Side-chain replacements in an antibody Fv modelled against a HicA family toxin

The target is an addiction module toxin of the HicA family, from the Terrabacteria group.

Target sequence: MAQRPKRATGRQLVRALERLGWRVDRTKGSHHIMRHPEFRRTTLSIPVHGNQALPIGTLMNILKDAQVDVERFNELV

Starting Fv, with VH and VL each numbered sequentially: VH: EVQLVESGGGLVQPGGSLRLSCAASGFYFEFYDMVWVRQAPGKGLEWVAFIRAFDGSTYYADTMKGRFTISRDNSKNTLYLQMNSLRAEDTAVYYCTRIGGFGLQSDVWGQGTLVTVSS VL: DIQMTQSPSSLSASVGDRVTITCSASSSVSYVYWYQQKPGKSPKPWIYRTSSLASGVPSRFSGSGSGTDFTLTISSLQPEDFATYYCQHEYRGRVTFGQGTKVEIK

Structure prediction before any mutation:
């Protein structure tokens, strides 16, 4: 079945990425800056705005940068 | 370099048991889902078992269910396949694979280890 | 459980031919993944998410499809393309391979 990503808040995305080994390195304003020990040249910037869901384009760009398939993401949220 | 190396294959009689090992190196093993895939001589690829990284859940092809057990030891960077009640049709090269890119594809494969079930 | 059926099981073609391999799923799937395997070697990732070529895969290869029907196409077959090609899908930990398509060069 072709899948769209589940709607998710920034906090939910951070939690999903942590399950894959990403770690919050620091916060910068409303953004959580994440790094992964195996992708040392990549940082992710995750907007966290309370219970507000991420715009789908922002979510998809972050998943692309993290190399996470939508189906995998949907299993983690 | 990212590497998977299978071991433990060999000749075994029907009804016997074998334990396969897969040594992983060059990546953080504990973050990756892992899969066993087998290939009988001259035949296609057949999925055997899957183990999920974050919660350890396991899944098996229906024909192996109850006879084979996939497990992992993250402290040793090793994936295992316990094979019991072996049959002639279990004769195959067994591959260890990693699900890569945080996705759904086996992106790294070992060289395989041959299991021959014969009297 | 989703079955993946490849067609043809084998084919023989000349250098320069256009070759198409199909993979049909028993129910709708989001993506399929393709592997190339040469005799005596482990399979290699070839096409990701239906249509994205893996690193190092020549541009003569392409993948397409949606729903239940997917294809791998070689626009101009080369001698190094003889191999067996497998499609694959995974859903909630259950992995399914097609039976493979052997491509032979005359």
């Amino acid at each position: 079945m072709a899948q769209r990503p589940k709607r998710a808040t920034g906090r939910q995305l951070v939690r999903a990425l942590e399950r894959l080994g990403w770690r919050v390195d620091r916060t910068k304003g409303s953004h959580h800056i994440m790094r992964h020990p195996e992708f040392r040249r990549t940082t992710l910037s995750i907007p966290v705005h309370g219970n507000q869901a991420l715009p789908i384009g922002t979510l998809m760009n972050i998943l692309k940068d993290a190399q996470v398939d939508v189906e995998r993401f949907n299993e983690l949220v | 370099e990212v590497q998977l190396v299978e071991s433990g294959g060999g000749l075994v009689q029907p009804g016997g048991s074998l334990r396969l090992s897969c040594a992983a190196s060059g990546f953080y093993f504990e973050f990756y889902d892992m899969v066993w895939v087998r290939q009988a001589p001259g035949k296609g690829l057949e999925w055997v078992a899957f183990i999920r990284a974050f919660d350890g859940s396991t899944y098996y092809a229906d024909t192996m269910k109850g006879r084979f057990t996939i497990s992992r030891d993250n402290s040793k960077n090793t994936l295992y396949l316990q094979m019991n009640s072996l049959r002639a049709e279990d004769t195959a090269v067994y591959y260890c694979t990693r699900i890569g890119g945080f996705g759904l594809q086996s992106d790294v494969w070992g060289q395989g280890t041959l299991v021959t079930v014969s009297s | 459980d989703i079955q993946m059926t490849q067609s043809p099981s084998s084919l023989s073609a000349s250098v320069g031919d256009r070759v198409t391999i199909t993979c049909s799923a028993s129910s709708s799937v989001s993506y399929v993944y393709w592997y190339q395997q040469k005799p005596g070697k482990s399979p290699k990732p070839w096409i990701y998410r239906t249509s994205s070529l893996a690193s190092g895969v020549p541009s003569r290869f392409s993948g397409s499809g949606s729903g239940t029907d997917f294809t791998l196409t070689i626009s101009s077959l080369q001698p190094e393309d003889f191999a067996t090609y497998y499609c694959q899908h995974e859903y909630r930990g259950r992995v399914t391979f097609g039976q493979g398509t052997k491509v032979e060069i005359k």

All structures and binding outcomes here come from computational prediction, and none has been measured.

Trial 1. VH G101, in CDR-H3, makes no consistent contact with the target. If the binder carried VH G101W, would its predicted binding get stronger?

Result: Yes, it would, and this variant becomes the current lead. The tryptophan lies against target L20, H36 and F39, taking over those contacts from VH F102, and its backbone hydrogen-bonds to that of target D69. This largely nonpolar patch probably rewards a hydrophobic side chain at position 101.

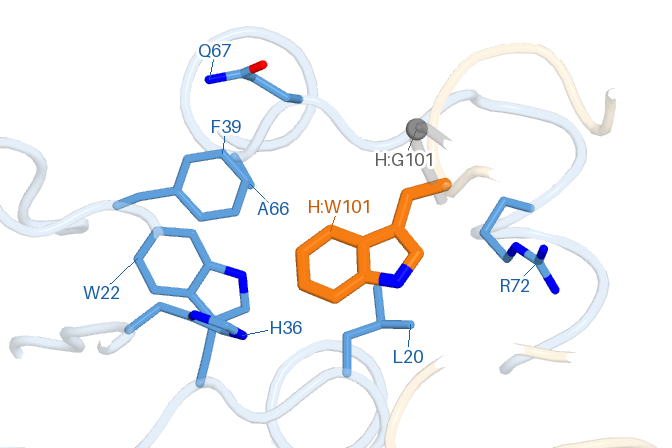
VH G101W near target L20, H36 and F39, with the old residue (gray) laid onto the new pose, the new side chain in orange and the target in blue. The close-ups each come from a single predicted structure, whose polar contacts are dashed; the description keeps to bonds found in a majority of the models.

Trial 2. VH G103, in CDR-H3, only grazes target D69. If we make VH G103N, do we lose predicted affinity?

Result: Yes, it falls sharply, and no reliable pose emerges. The loop may need glycine's small size or backbone freedom here.

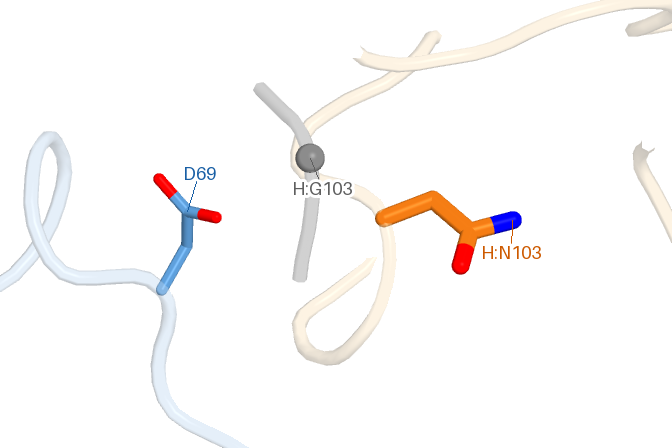
VH G103N near target D69, with the variant laid onto the earlier design's pose.

Trial 3. VH F54, in CDR-H2, rests against the helical target residues R19 and L76. Does VH F54Y weaken or strengthen predicted binding?

Result: It weakens it greatly, leaving the binder's placement uncertain. The added hydroxyl may be hard to accommodate in a nonpolar contact.

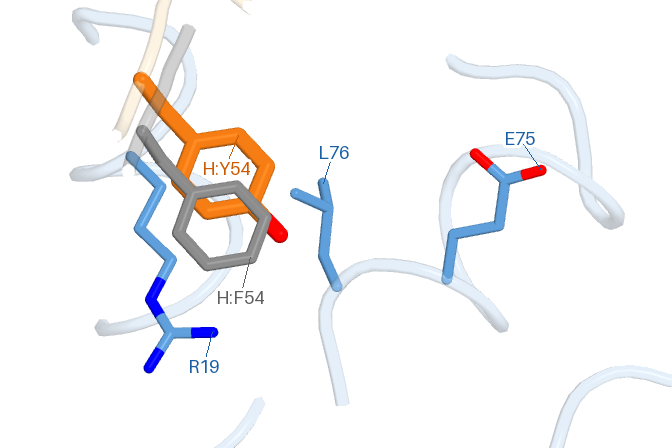
VH F54Y with target R19, E75 and L76.

Trial 4. VH Y32, in CDR-H1, hydrogen-bonds to E38 in a target loop. Does VH Y32K weaken the modelled interaction?

Result: Yes, it does. The lysine forms a salt bridge with E38, and VL S30 gains a hydrogen bond to the backbone of target M1. However, VH W101 and F102 lose their contacts with target D69, and VH L104 leaves target R72. An exposed charge pair may be poor compensation for a ring that helps seat the binder.

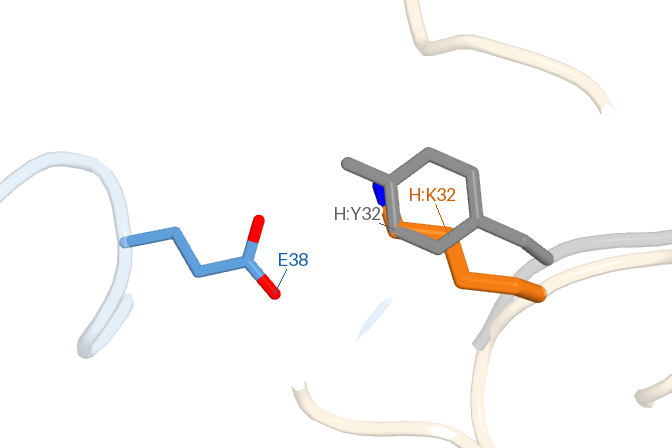
VH Y32K with target E38.

Trial 5. The current lead keeps VH Y32 and its hydrogen bond to target E38. If the binder carried VH Y32N, would its predicted binding get stronger?

Result: No, it would be far weaker, with no dependable pose. Asparagine can form hydrogen bonds but is short. Taken with the lysine result, this suggests that both tyrosine's reach and its ring matter.

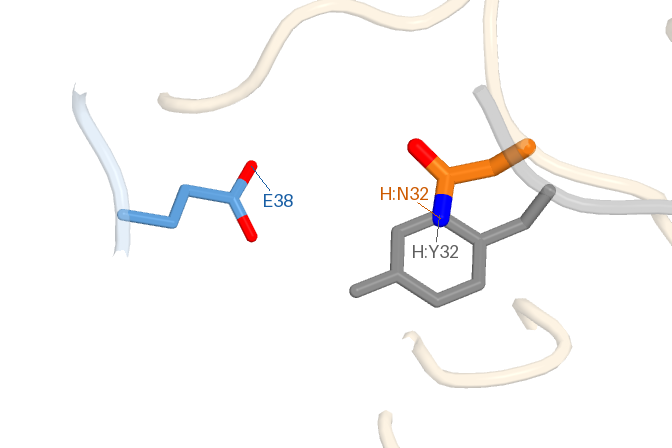
VH Y32N with target E38.

Trial 6. VH F27, in CDR-H1, makes only a glancing contact with target E38. If we make VH F27L, do we lose predicted affinity?

Result: Yes, it drops steeply, and the complex cannot be placed with confidence. So small a contact does not explain this, though the ring may support the loop's shape.

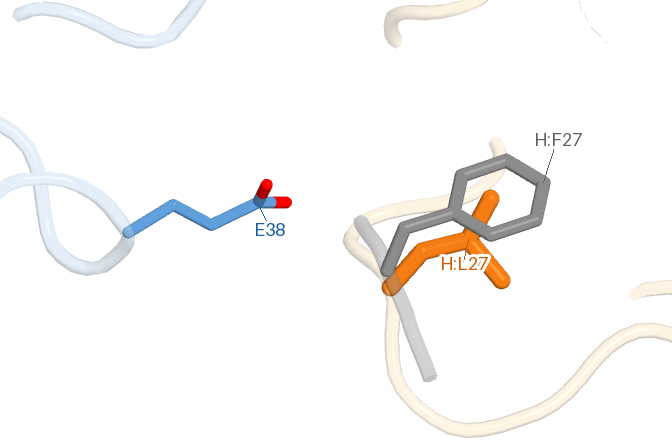
VH F27L with target E38.

Trial 7. VH F31, in CDR-H1, sits against target L20 and G21, while VL S30, in CDR-L1, hydrogen-bonds to target E71. Does VH F31L/VL S30N weaken or strengthen predicted binding?

Result: It weakens it severely, and no convincing pose is found. Both contacts could be disturbed, and this trial alone cannot separate the two replacements.

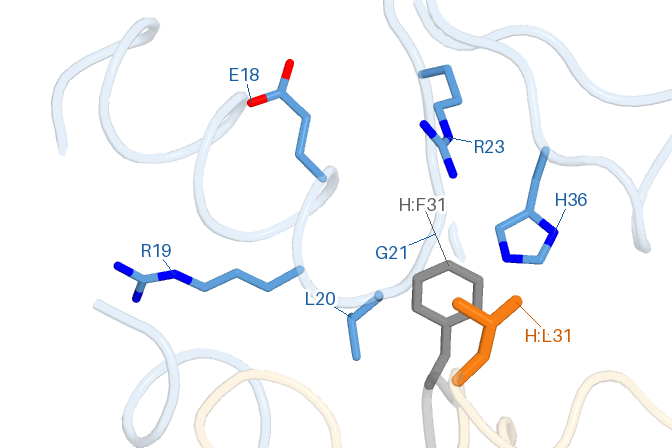
VH F31L with target R19, L20, G21 and H36.

Trial 8. VL Y31, in CDR-L1, lies against E71 on a target helix. Does VL Y31F weaken the modelled interaction?

Result: Yes, greatly, and the pose becomes unreliable. Only a hydroxyl is removed. It may suit these acidic surroundings, but the modelled contact does not account for so large a loss.

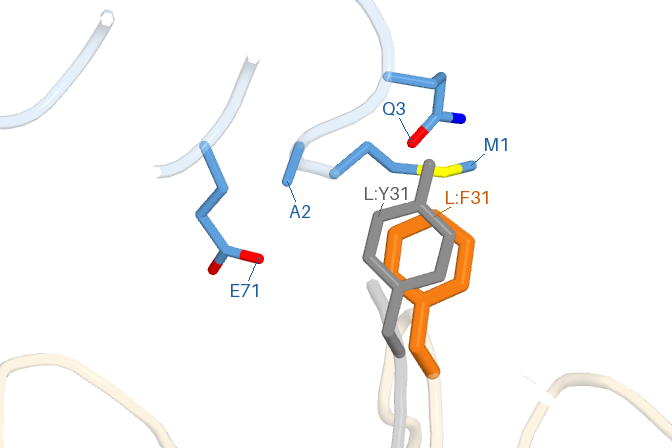
VL Y31F with target M1, A2, Q3 and E71.

Trial 9. VH F102, in CDR-H3, leans on target D69 in the current lead. If the binder carried VH F102I, would its predicted binding get stronger?

Result: No, it would weaken considerably, with no well-defined placement. Branched isoleucine may fit this turn less well than a flat ring does.

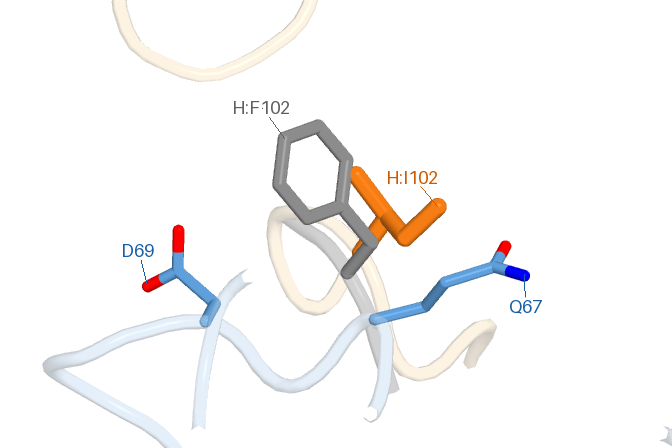
VH F102I near target Q67 and D69, with the variant laid onto the earlier design's pose.

Trial 10. VH F31 covers target L20 and G21. If we make VH F31L on its own, do we lose predicted affinity?

Result: Yes, it falls heavily, again without a trustworthy pose. A broad ring probably covers the surface around target G21 better than leucine can. This replacement is enough to explain the loss in trial 7, so the effect of VL S30N remains unknown.

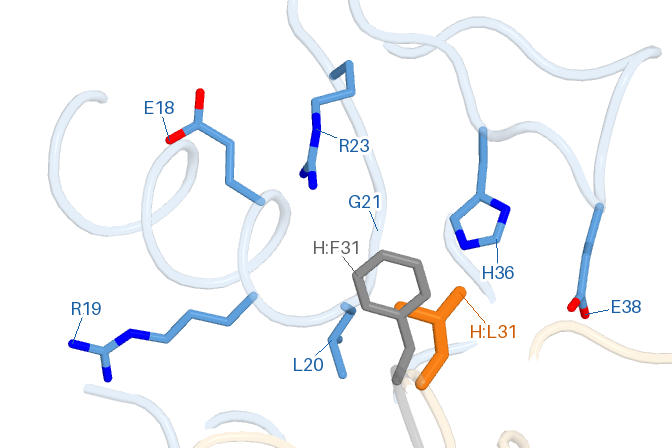
VH F31L with target L20, G21, H36 and E38.

Trial 11. VL E90, in CDR-L3, sits close to the negatively charged E75 on a target helix. Does VL E90Y weaken or strengthen predicted binding?

Result: It strengthens it, and the current lead now carries VH G101W/VL E90Y. The tyrosine lies against E75 and hydrogen-bonds to it, although VH F102 loses touch with target D69. The gain probably comes from exchanging charge repulsion for a favorable contact.

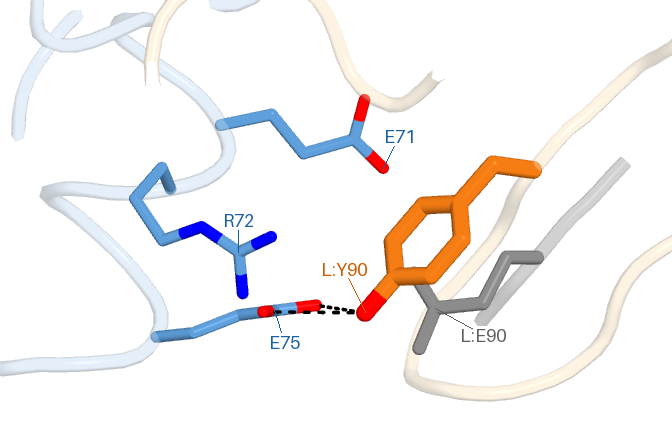
VL E90Y with target E71, R72 and E75.

Trial 12. VL Y90 meets target E75 through both packing and a hydrogen bond. Does VL Y90L weaken the modelled interaction?

Result: Yes, it does. Leucine hardly reaches E75 and has no side-chain donor. Since it is also uncharged, tyrosine evidently offers more than relief from repulsion.

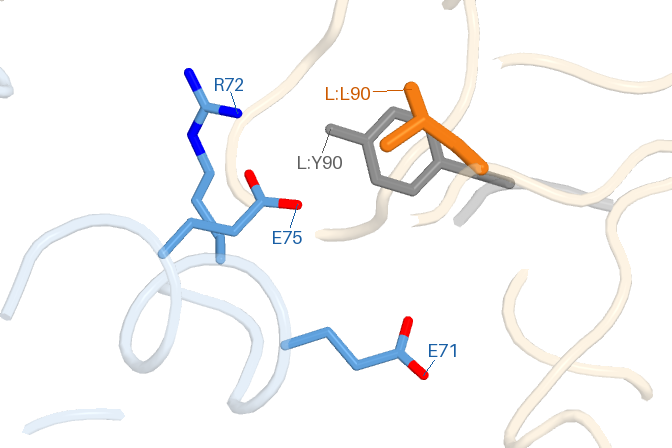
VL Y90L with target E71, R72 and E75.

Trial 13. VH L104, in CDR-H3, rests against target E71. If the binder carried VH L104Y, would its predicted binding get stronger?

Result: No, it would weaken instead. The tyrosine touches target E71, R72 and E75 and hydrogen-bonds to the last two. VH G103 and VL R49 also gain contacts with target D69, but VH W101 loses its backbone hydrogen bond there. The contacts do not readily explain the decline, though the larger ring may displace the loop.

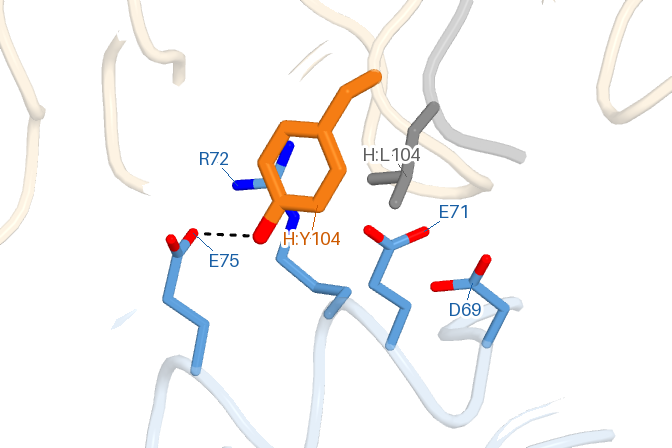
VH L104Y with target D69, E71, R72 and E75.

Trial 14. VH W101 touches target L20, W22, H36 and F39 and shares a backbone hydrogen bond with target D69. VL S52, in CDR-L2, has no lasting target contact. If we make VH W101L/VL S52N, do we lose predicted affinity?

Result: No, we gain it, and both replacements enter the current lead. Leucine keeps the contacts with H36 and F39, and its backbone hydrogen-bonds to target R72, while VL N52 stays clear of the target. VH F102 regains F39, VH G103 forms a backbone hydrogen bond with target Q67, and VH L104 shifts from target E71 to D69. VH D33 also no longer sits near the like charge of target E75. The loop may be better seated, but this trial alone cannot credit either replacement.

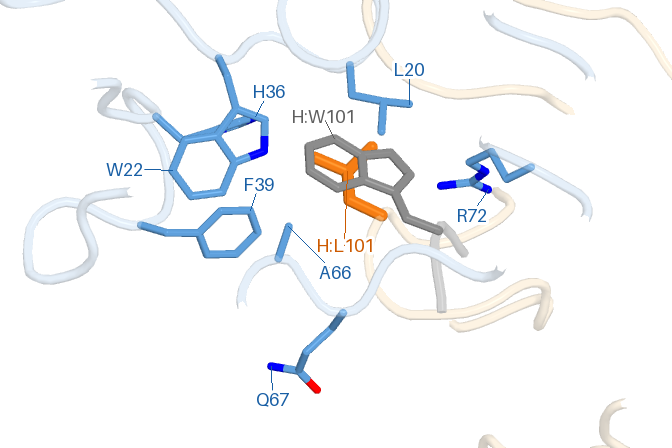
VH W101L with target L20, W22, H36, F39 and R72.

Trial 15. VH L101 contacts target H36 and F39 and hydrogen-bonds through its backbone to target R72. With VL N52 retained, does VH L101W weaken or strengthen predicted binding?

Result: It weakens it. Tryptophan recovers its earlier contacts, but the gains at VH F102, G103 and L104 reverse, and VH D33 again approaches target E75. This isolates a benefit of leucine, which probably fills the patch while leaving its neighbors room to settle.

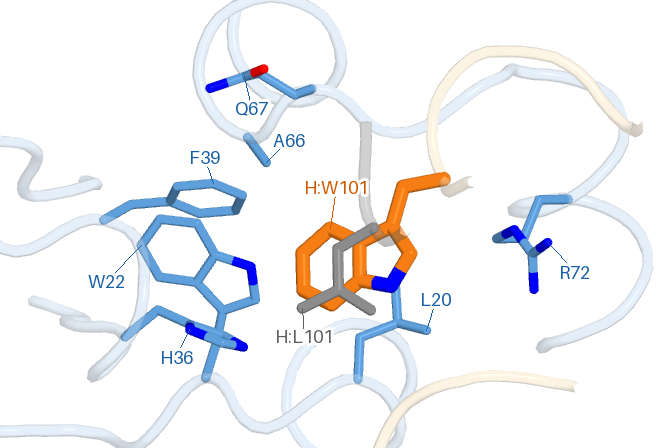
VH L101W with target L20, W22, H36, F39 and R72.

The best design overall comes from trial 14 and carries VH G101L/VL S52N/VL E90Y relative to the start. Its predicted binding is far better than the starting design's, though the modelled interface is only moderately confident.

Final sequence: VH: EVQLVESGGGLVQPGGSLRLSCAASGFYFEFYDMVWVRQAPGKGLEWVAFIRAFDGSTYYADTMKGRFTISRDNSKNTLYLQMNSLRAEDTAVYYCTRIGLFGLQSDVWGQGTLVTVSS VL: DIQMTQSPSSLSASVGDRVTITCSASSSVSYVYWYQQKPGKSPKPWIYRTSNLASGVPSRFSGSGSGTDFTLTISSLQPEDFATYYCQHYYRGRVTFGQGTKVEIK

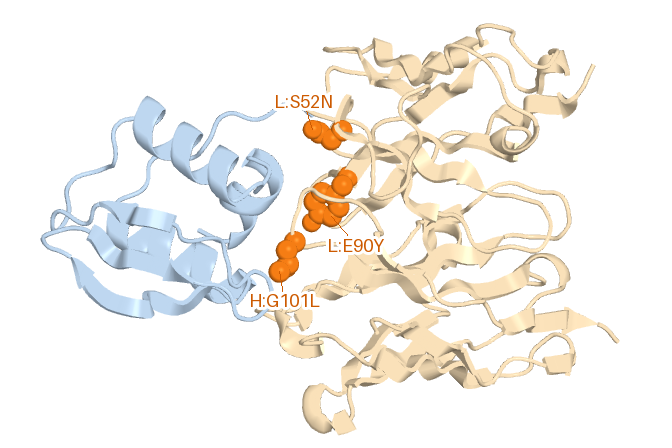
The final complex, with the target in pale blue, the binder in pale orange and side chains that differ from the start as orange spheres.

Against this target, the predictions favor a medium-sized hydrophobic side chain at VH 101, facing target H36 and F39. The rest of that loop does best with phenylalanine at VH 102, glycine at VH 103 and leucine at VH 104. They also favor phenylalanine at VH 31 over target L20 and G21, at VH 54 against target R19 and L76, and at VH 27 despite its slight contact.

Near the target's acidic residues, the predictions favor tyrosine at VH 32 for E38, at VL 90 for E75 and at VL 31 beside D69. The final model also has VH R52 pairing with target E75, VL R49 and Y33 holding target D69, and VL S30 bonding to target E71, though none of these is tested alone. VL N52 has no demonstrated role.

The predictions argue against placing a negative charge beside target E75, exchanging the CDR-H1 rings for non-aromatic side chains, adding a hydroxyl at VH 54 or removing one at VL 31, and crowding CDR-H3, even when a larger residue makes more contacts of its own.